Target, cysteine dioxygenase from Bacillus subtilis: MELYECIQDIFGGLKNPSVKDLATSLKQIPNAAKLSQPYIKEPDQYAYGRNAIYRNNELEIIVINIPPNKETTVHDHGQSIGCAMVLEGKLLNSIYRSTGEHAELSNSYFVHEGECLISTKGLIHKMSNPTSERMVSLHVYSPPLEDMTVFEEQKEVLENS

Starting minibinder, 67 residues: MEIKEITVKTTLDFEDVQLIVAEALEDIPNASFDIERSDDGTYLVVKIRGENAAEIAQEVREAFESQ

This is the structural model for those sequences.
Amino acid sequence: MELYECIQDIFGGLKNPSVKDLATSLKQIPNAAKLSQPYIKEPDQYAYGRNAIYRNNELEIIVINIPPNKETTVHDHGQSIGCAMVLEGKLLNSIYRSTGEHAELSNSYFVHEGECLISTKGLIHKMSNPTSERMVSLHVYSPPLEDMTVFEEQKEVLENS
Amino acid sequence: MEIKEITVKTTLDFEDVQLIVAEALEDIPNASFDIERSDDGTYLVVKIRGENAAEIAQEVREAFESQ
């Protein structure tokens, strides 16, 4: 069974899904890590590999590969919500709040294999891989990604006490 | 500056816990957390780190109790 056929069956009929609908749907993909292997792209134009593999009017699905010690920008998803299931490794999700063109780190946590990262509307975050093994994830965004904003990170001021 | 760690155990799923905790810590500076599955897989262990343990404990308790 090919990944695209699973995606069409599971996602093709979704209308206005919630983040929980997206997480439930991602977890329904049988052998998702194995089925995704042909679609894993090495970094090219970004510090990480990105392969958009499915799109309809309601959603877009992307395979992400973050090599060791690499990260995304600090960004939002415009008007889209999102959900990402970790297929290999673990993903450090860092949540930010906006200060204009800059963003300040609010909190962070790891997302482990088989777990889903949830991106609510307007969430500003960065995904990073501080481990020694690659991180591969399967992302769904609804509606399809458009007009994302990239923020300059306002680095944490380290004040030793 | 003293970092404190608060541990919470829950049977809620990972997707719900990440939202609950991230919202509870939204206004607490320099907080972080990790969500680990127990060794037997039956519950999640949430470890929350930050400078103000009393504030963190209050926000987290209120967040989980409102579920």

The site spans several target strands, including Y109, C116 and I118, and a helix bearing K20 and K27. The binder meets it mainly with its first helix and second strand. All structures and binding effects here are computed rather than measured. Each design is compared with the parent sequence, meaning the best one so far.

## Design 1

Problem: Does L25→W/I28→E favour predicted binding or disfavour it?

Solution: It favours it, and both edits carry forward. In the binder's first helix, L25 only grazes target S106 and N107, whereas the broad tryptophan lies against target I95, Y96, R97 and S106. Binder loop residue 28 loses a glancing contact with target S106, and the pose shifts. This design alone cannot credit either edit.

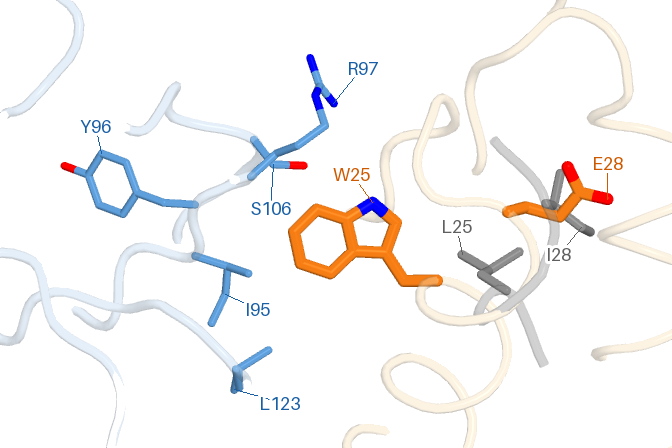
L25→W/I28→E with the old binder laid onto the new pose: old side chains gray, new ones orange, and target I95, Y96, R97, S106 and L123 blue. The close-ups each come from a single predicted structure, whose polar contacts are dashed; some don't hold up in repeat predictions, and the text doesn't count them.

## Design 2

Problem: How does E26→M/E62→K fare against the parent sequence?

Solution: It fares far worse in prediction and is discarded. Neither glutamate, one in each binder helix, holds a steady target contact, and the variant cannot be placed reliably. The binder loses negative charge, but the contacts do not explain the result.

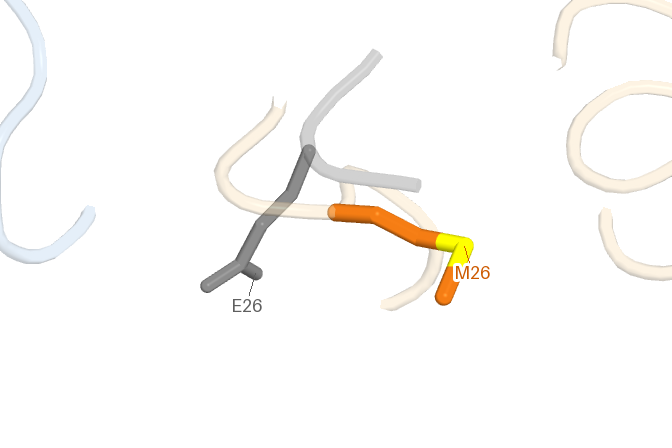
E26→M, with no target residue near enough to draw.

## Design 3

Problem: Say we make W25→L. Gain, loss, or no real change?

Solution: No real change is predicted, so W25 stays. Leucine gives up the ring's packing, while binder residues 25 and 28 gain backbone hydrogen bonds with target R97. Since this reversal leaves only I28→E, that edit probably supplies much of the earlier gain.

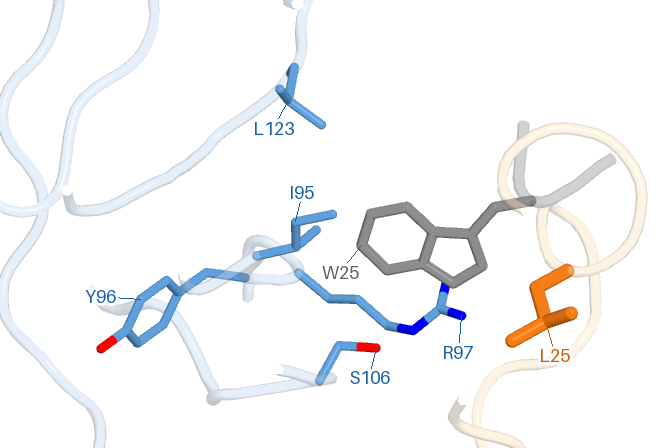
W25→L beside target I95, Y96, R97, S106 and L123.

## Design 4

Problem: Does W25→L/Q58→A help or hurt?

Solution: It hurts modelled binding and is set aside. Binder L25 loses the tryptophan's packing, and position 58, in the second helix, has no lasting target contact before or after. Because W25→L alone is neutral, suspicion falls on Q58→A or the combination, for reasons the contacts leave unclear.

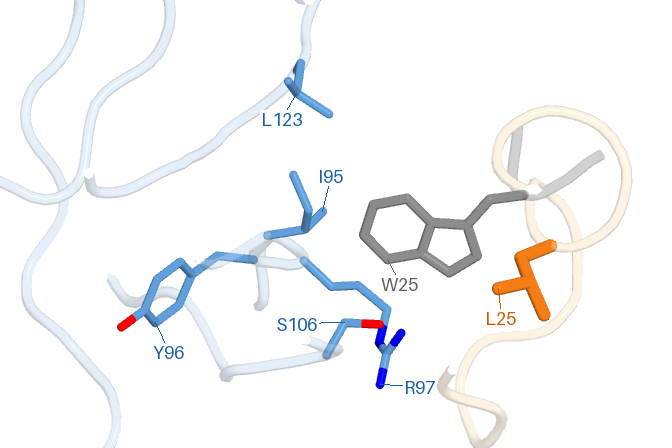
W25→L near target I95, Y96, R97, S106 and L123.

## Design 5

Problem: Would dropping D13→T/A22→L mean missing a better binder?

Solution: Yes, it is predicted to bind better, and both edits are kept. Binder loop residue 13 loses its salt bridge with target K20. In the first helix, A22 only brushes target T120, while L22 reaches target I118 and L123. Covering these hydrophobic side chains plausibly outweighs the lost charge pair, though neither edit is tested alone.

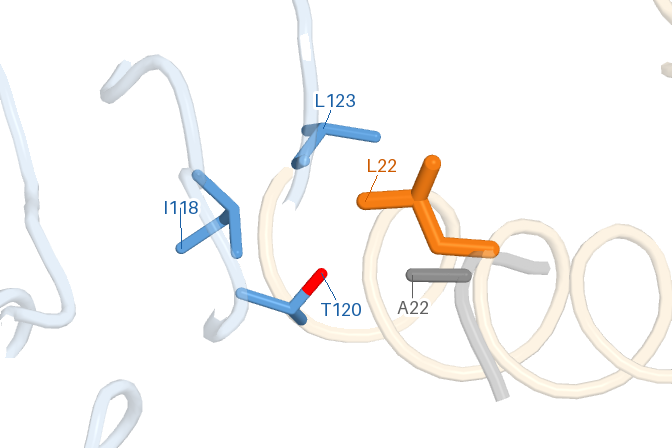
A22→L beside target I118, T120 and L123.

## Design 6

Problem: Does N30→G/A31→V favour predicted binding or disfavour it?

Solution: Neither, it seems, and the parent sequence stands. In this binder loop, residue 30 has no steady target partner either way. Residue 31 keeps its backbone hydrogen bond with target R97, which alanine and valine can both supply.

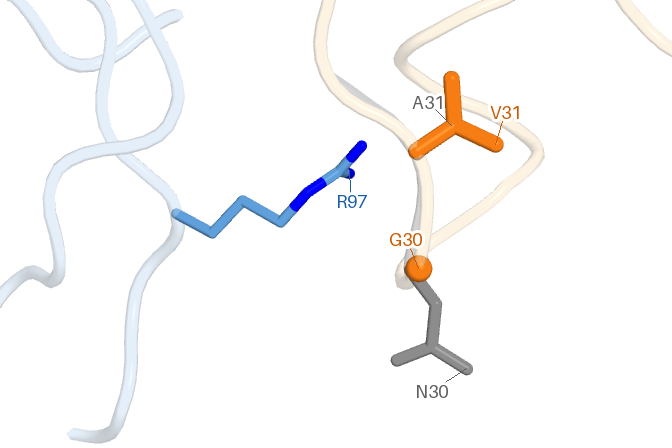
N30→G/A31→V with target R97.

## Design 7

Problem: How does T13→Q/F33→L compare with the parent sequence?

Solution: It is computed to fare worse and is not kept. Binder Q13 gains a hydrogen bond to target K27. In the second strand, L33 retains the backbone bond with target N107 but loses the ring's packing against target N107 and Y109. Binder E15 also loses contact with target C116 and I118. Either edit could be responsible.

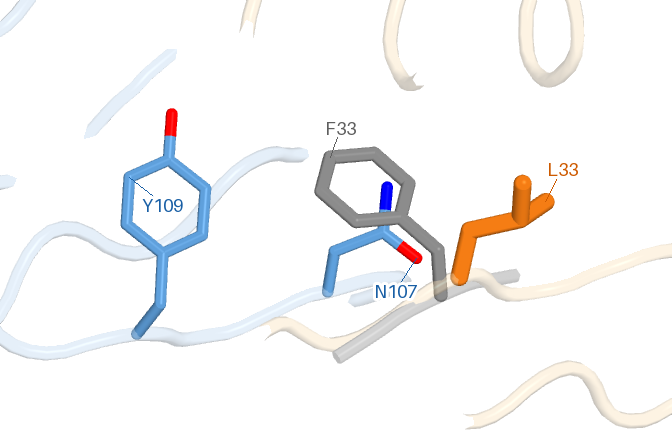
F33→L beside target N107 and Y109.

## Design 8

Problem: Say we make W25→L with binder T13 and L22 now present. Gain, loss, or no real change?

Solution: No real change in predicted binding, and W25 remains. Leucine forfeits extensive packing and the hydrogen bonds with target R97 and S106. New contacts elsewhere, including binder R37 bonding to target H112, may compensate. A residue with many contacts can still be replaceable.

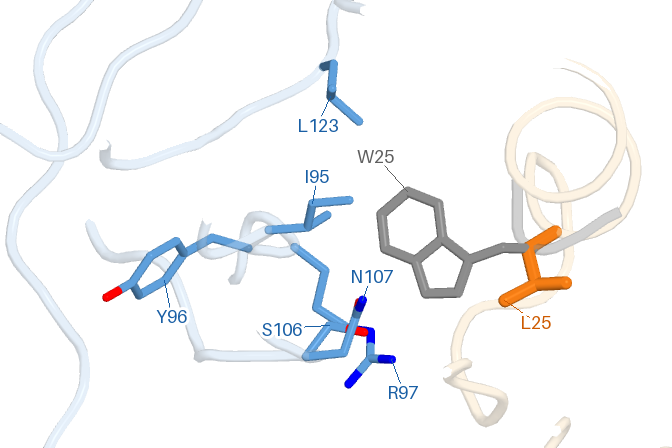
W25→L with target I95, Y96, R97, S106, N107 and L123.

## Design 9

Problem: Does E15→W/Q18→W hurt or help?

Solution: It hurts predicted binding greatly and is rejected. In the binder's first helix, E15 forms a salt bridge with target K27 and bonds to the target's C116 backbone. Binder Q18 hydrogen-bonds to target Y109 and the backbone of C116 and I118. The tryptophans offer only packing, in a different pose. Bulk seems a poor substitute for this polar network, although the two edits are not separated.

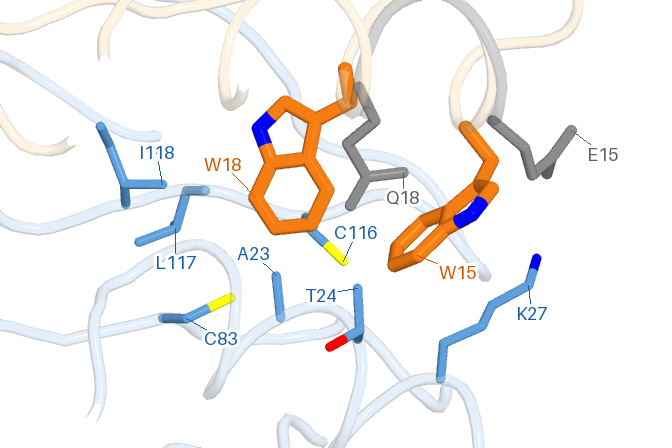
E15→W/Q18→W, with the old binder laid onto the new pose, among target A23, T24, K27, C83, C116, L117 and I118.

## Design 10

Problem: Would leaving out F33→H mean missing a better binder?

Solution: No, it is expected to bind about the same, so F33 stays. Histidine keeps the backbone bond and packing with target N107 and adds another hydrogen bond there, while losing contact with target Y109. A flat, polar ring apparently serves about as well.

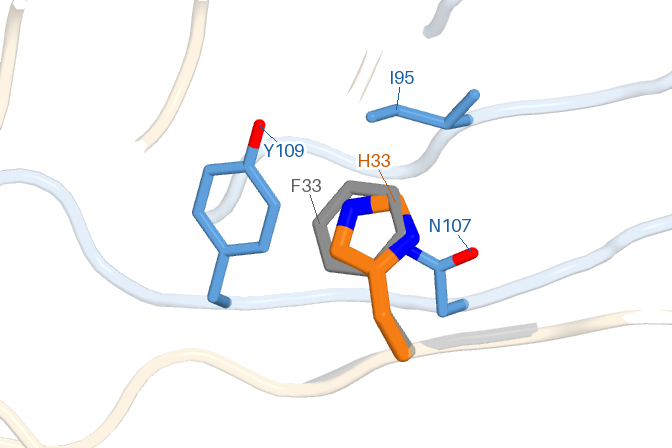
F33→H beside target I95, N107 and Y109.

## Design 11

Problem: Does F33→G favour predicted binding or disfavour it?

Solution: It strongly disfavours it and is discarded. Glycine loses the packing against target N107 and Y109 and the backbone bond with N107, and binder W25 loses part of its hold too. Removing the ring probably both uncovers the target surface and loosens the binder strand.

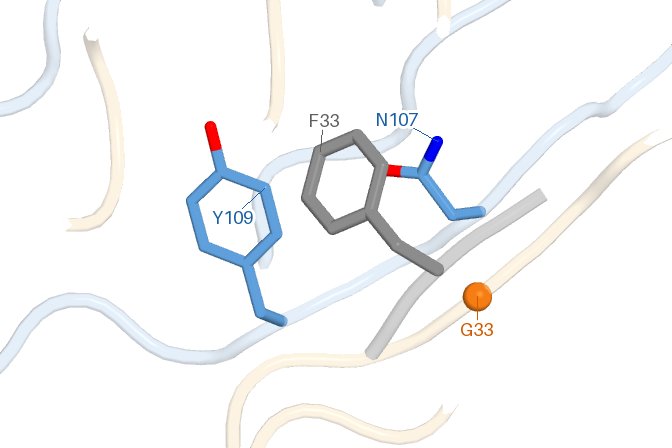
F33→G beside target N107 and Y109.

## Design 12

Problem: How does T13→E/F33→H fare?

Solution: About equally in prediction, leaving the parent sequence unchanged. Where binder T13 skims target K20, E13 forms a salt bridge with target K27. Binder H33 preserves the packing against target N107 and Y109. Histidine again looks acceptable, and the added charge pair brings no evident benefit alongside it.

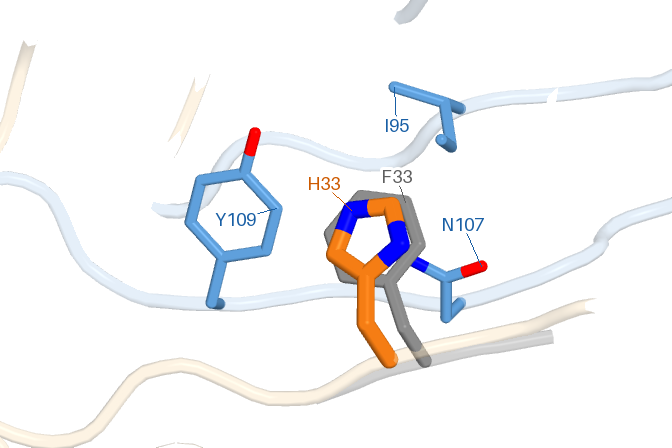
F33→H with target I95, N107 and Y109.

## Design 13

Problem: Say we introduce E28→D. Gain, loss, or no real change?

Solution: A predicted gain, and D28 joins the parent sequence. This binder loop residue keeps its charge and its backbone bond with target R97. Nearby, binder A31 gains a backbone bond with target S106, and binder S32 settles against target N107. The shorter side chain may help indirectly, by shaping the loop.

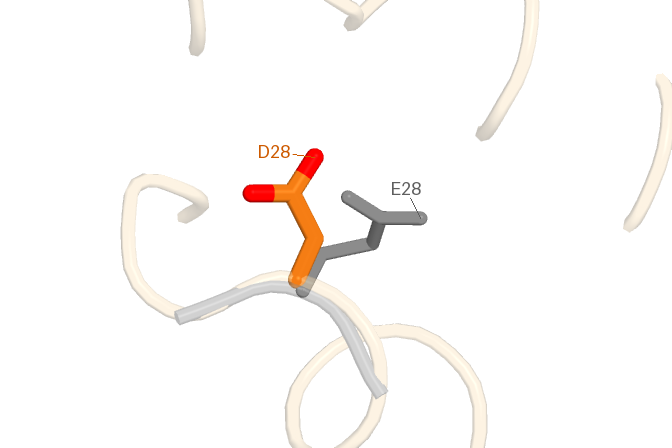
E28→D, with no target residue close enough to show.

## Design 14

Problem: Does W25→F help or hurt?

Solution: It hurts modelled binding badly, so W25 stays. Phenylalanine keeps neither the tryptophan's packing nor its bonds with target R97 and S106, and binder L22 loses target L123. Yet leucine at binder position 25 sheds similar contacts harmlessly in an earlier parent sequence. Lost contacts alone therefore cannot explain this; ring shape or the presence of binder D28 may matter.

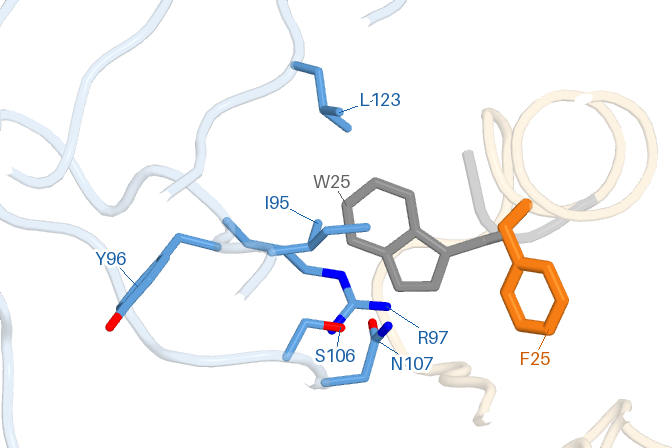
W25→F beside target I95, Y96, R97, S106, N107 and L123.

## Design 15

Problem: Would skipping A24→T mean missing a better binder?

Solution: No, predicted binding declines, and the edit is dropped. Neither residue at this first-helix position steadily touches the target, but binder E15 loses packing against target K27 and I118. Threonine branches close to the backbone and may suit the helix less well than alanine.

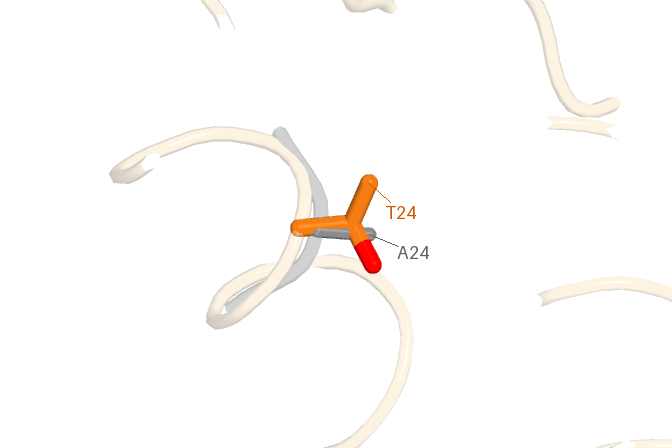
A24→T, with no target residue within drawing range.

## Design 16

Problem: Does A31→V alone favour predicted binding or disfavour it?

Solution: It disfavours it, and A31 stays. Valine keeps the backbone bond with target R97 but loses the one with target S106, perhaps by crowding the loop. Its neutral showing in design 6 involves N30→G and a parent sequence lacking that second bond, so context may decide the cost.

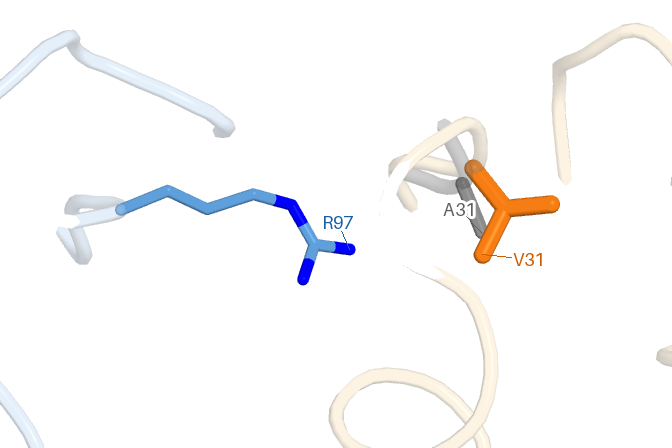
A31→V beside target R97.

## Design 17

Problem: How does S66→A fare against the parent sequence?

Solution: About equally in prediction, and it is not adopted. Neither serine nor alanine at this spot in the binder's second helix makes a lasting target contact.

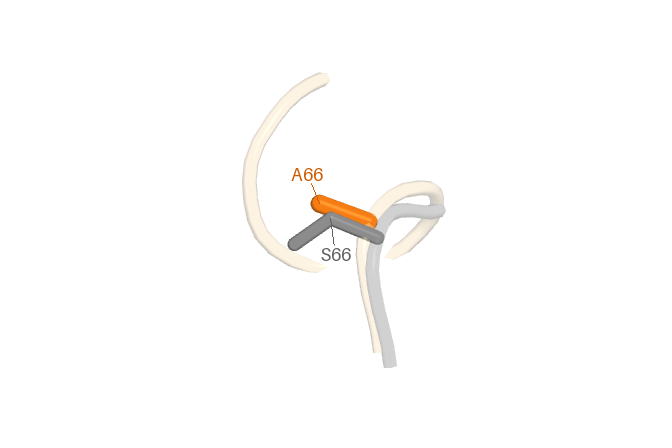
S66→A, with no target residue near enough to include.

## What the target wants

The best design carries D13→T/A22→L/L25→W/I28→D and is predicted to bind far better than the start, with a confidently modelled interface.

Final sequence: MEIKEITVKTTLTFEDVQLIVLEAWEDDPNASFDIERSDDGTYLVVKIRGENAAEIAQEVREAFESQ

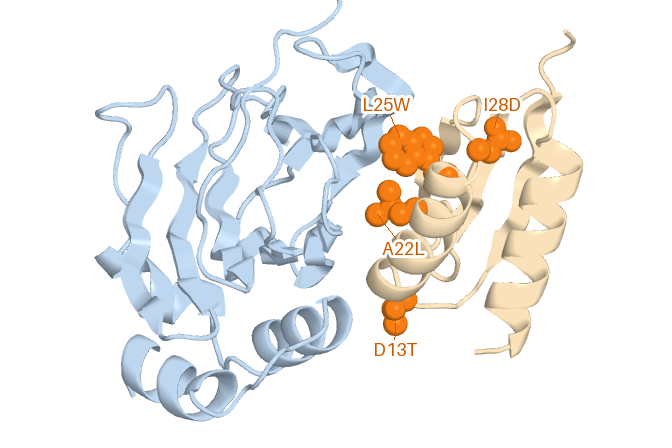
The final complex, with the target pale blue, the binder pale orange and side chains that differ from the start as orange spheres.

The predictions favour a first helix that combines polar anchors with hydrophobic packing. Acidic binder E15 and D16 pair with target K27 and K20, while binder Q18 bonds to target Y109 and nearby backbone. Around them, binder F14 covers target Y109 and V111, and binder L19 and L22 meet target I118. Tryptophan suits binder position 25, though leucine matches it in earlier parent sequences.

Beyond that helix, they favour aspartate at binder position 28 and alanine at 31, in a loop making backbone bonds with target R97 and S106. Binder position 33 does best with a flat ring, phenylalanine or histidine, against target N107, and binder R37 supplies a positive partner for target E115.

The predictions argue against replacing binder E15 and Q18 together with tryptophans, and against glycine at 33, phenylalanine at 25, threonine at 24 or valine alone at 31. Edits outside the interface also warrant care, since E26→M/E62→K sharply lowers predicted binding without replacing any residue in steady contact at the time.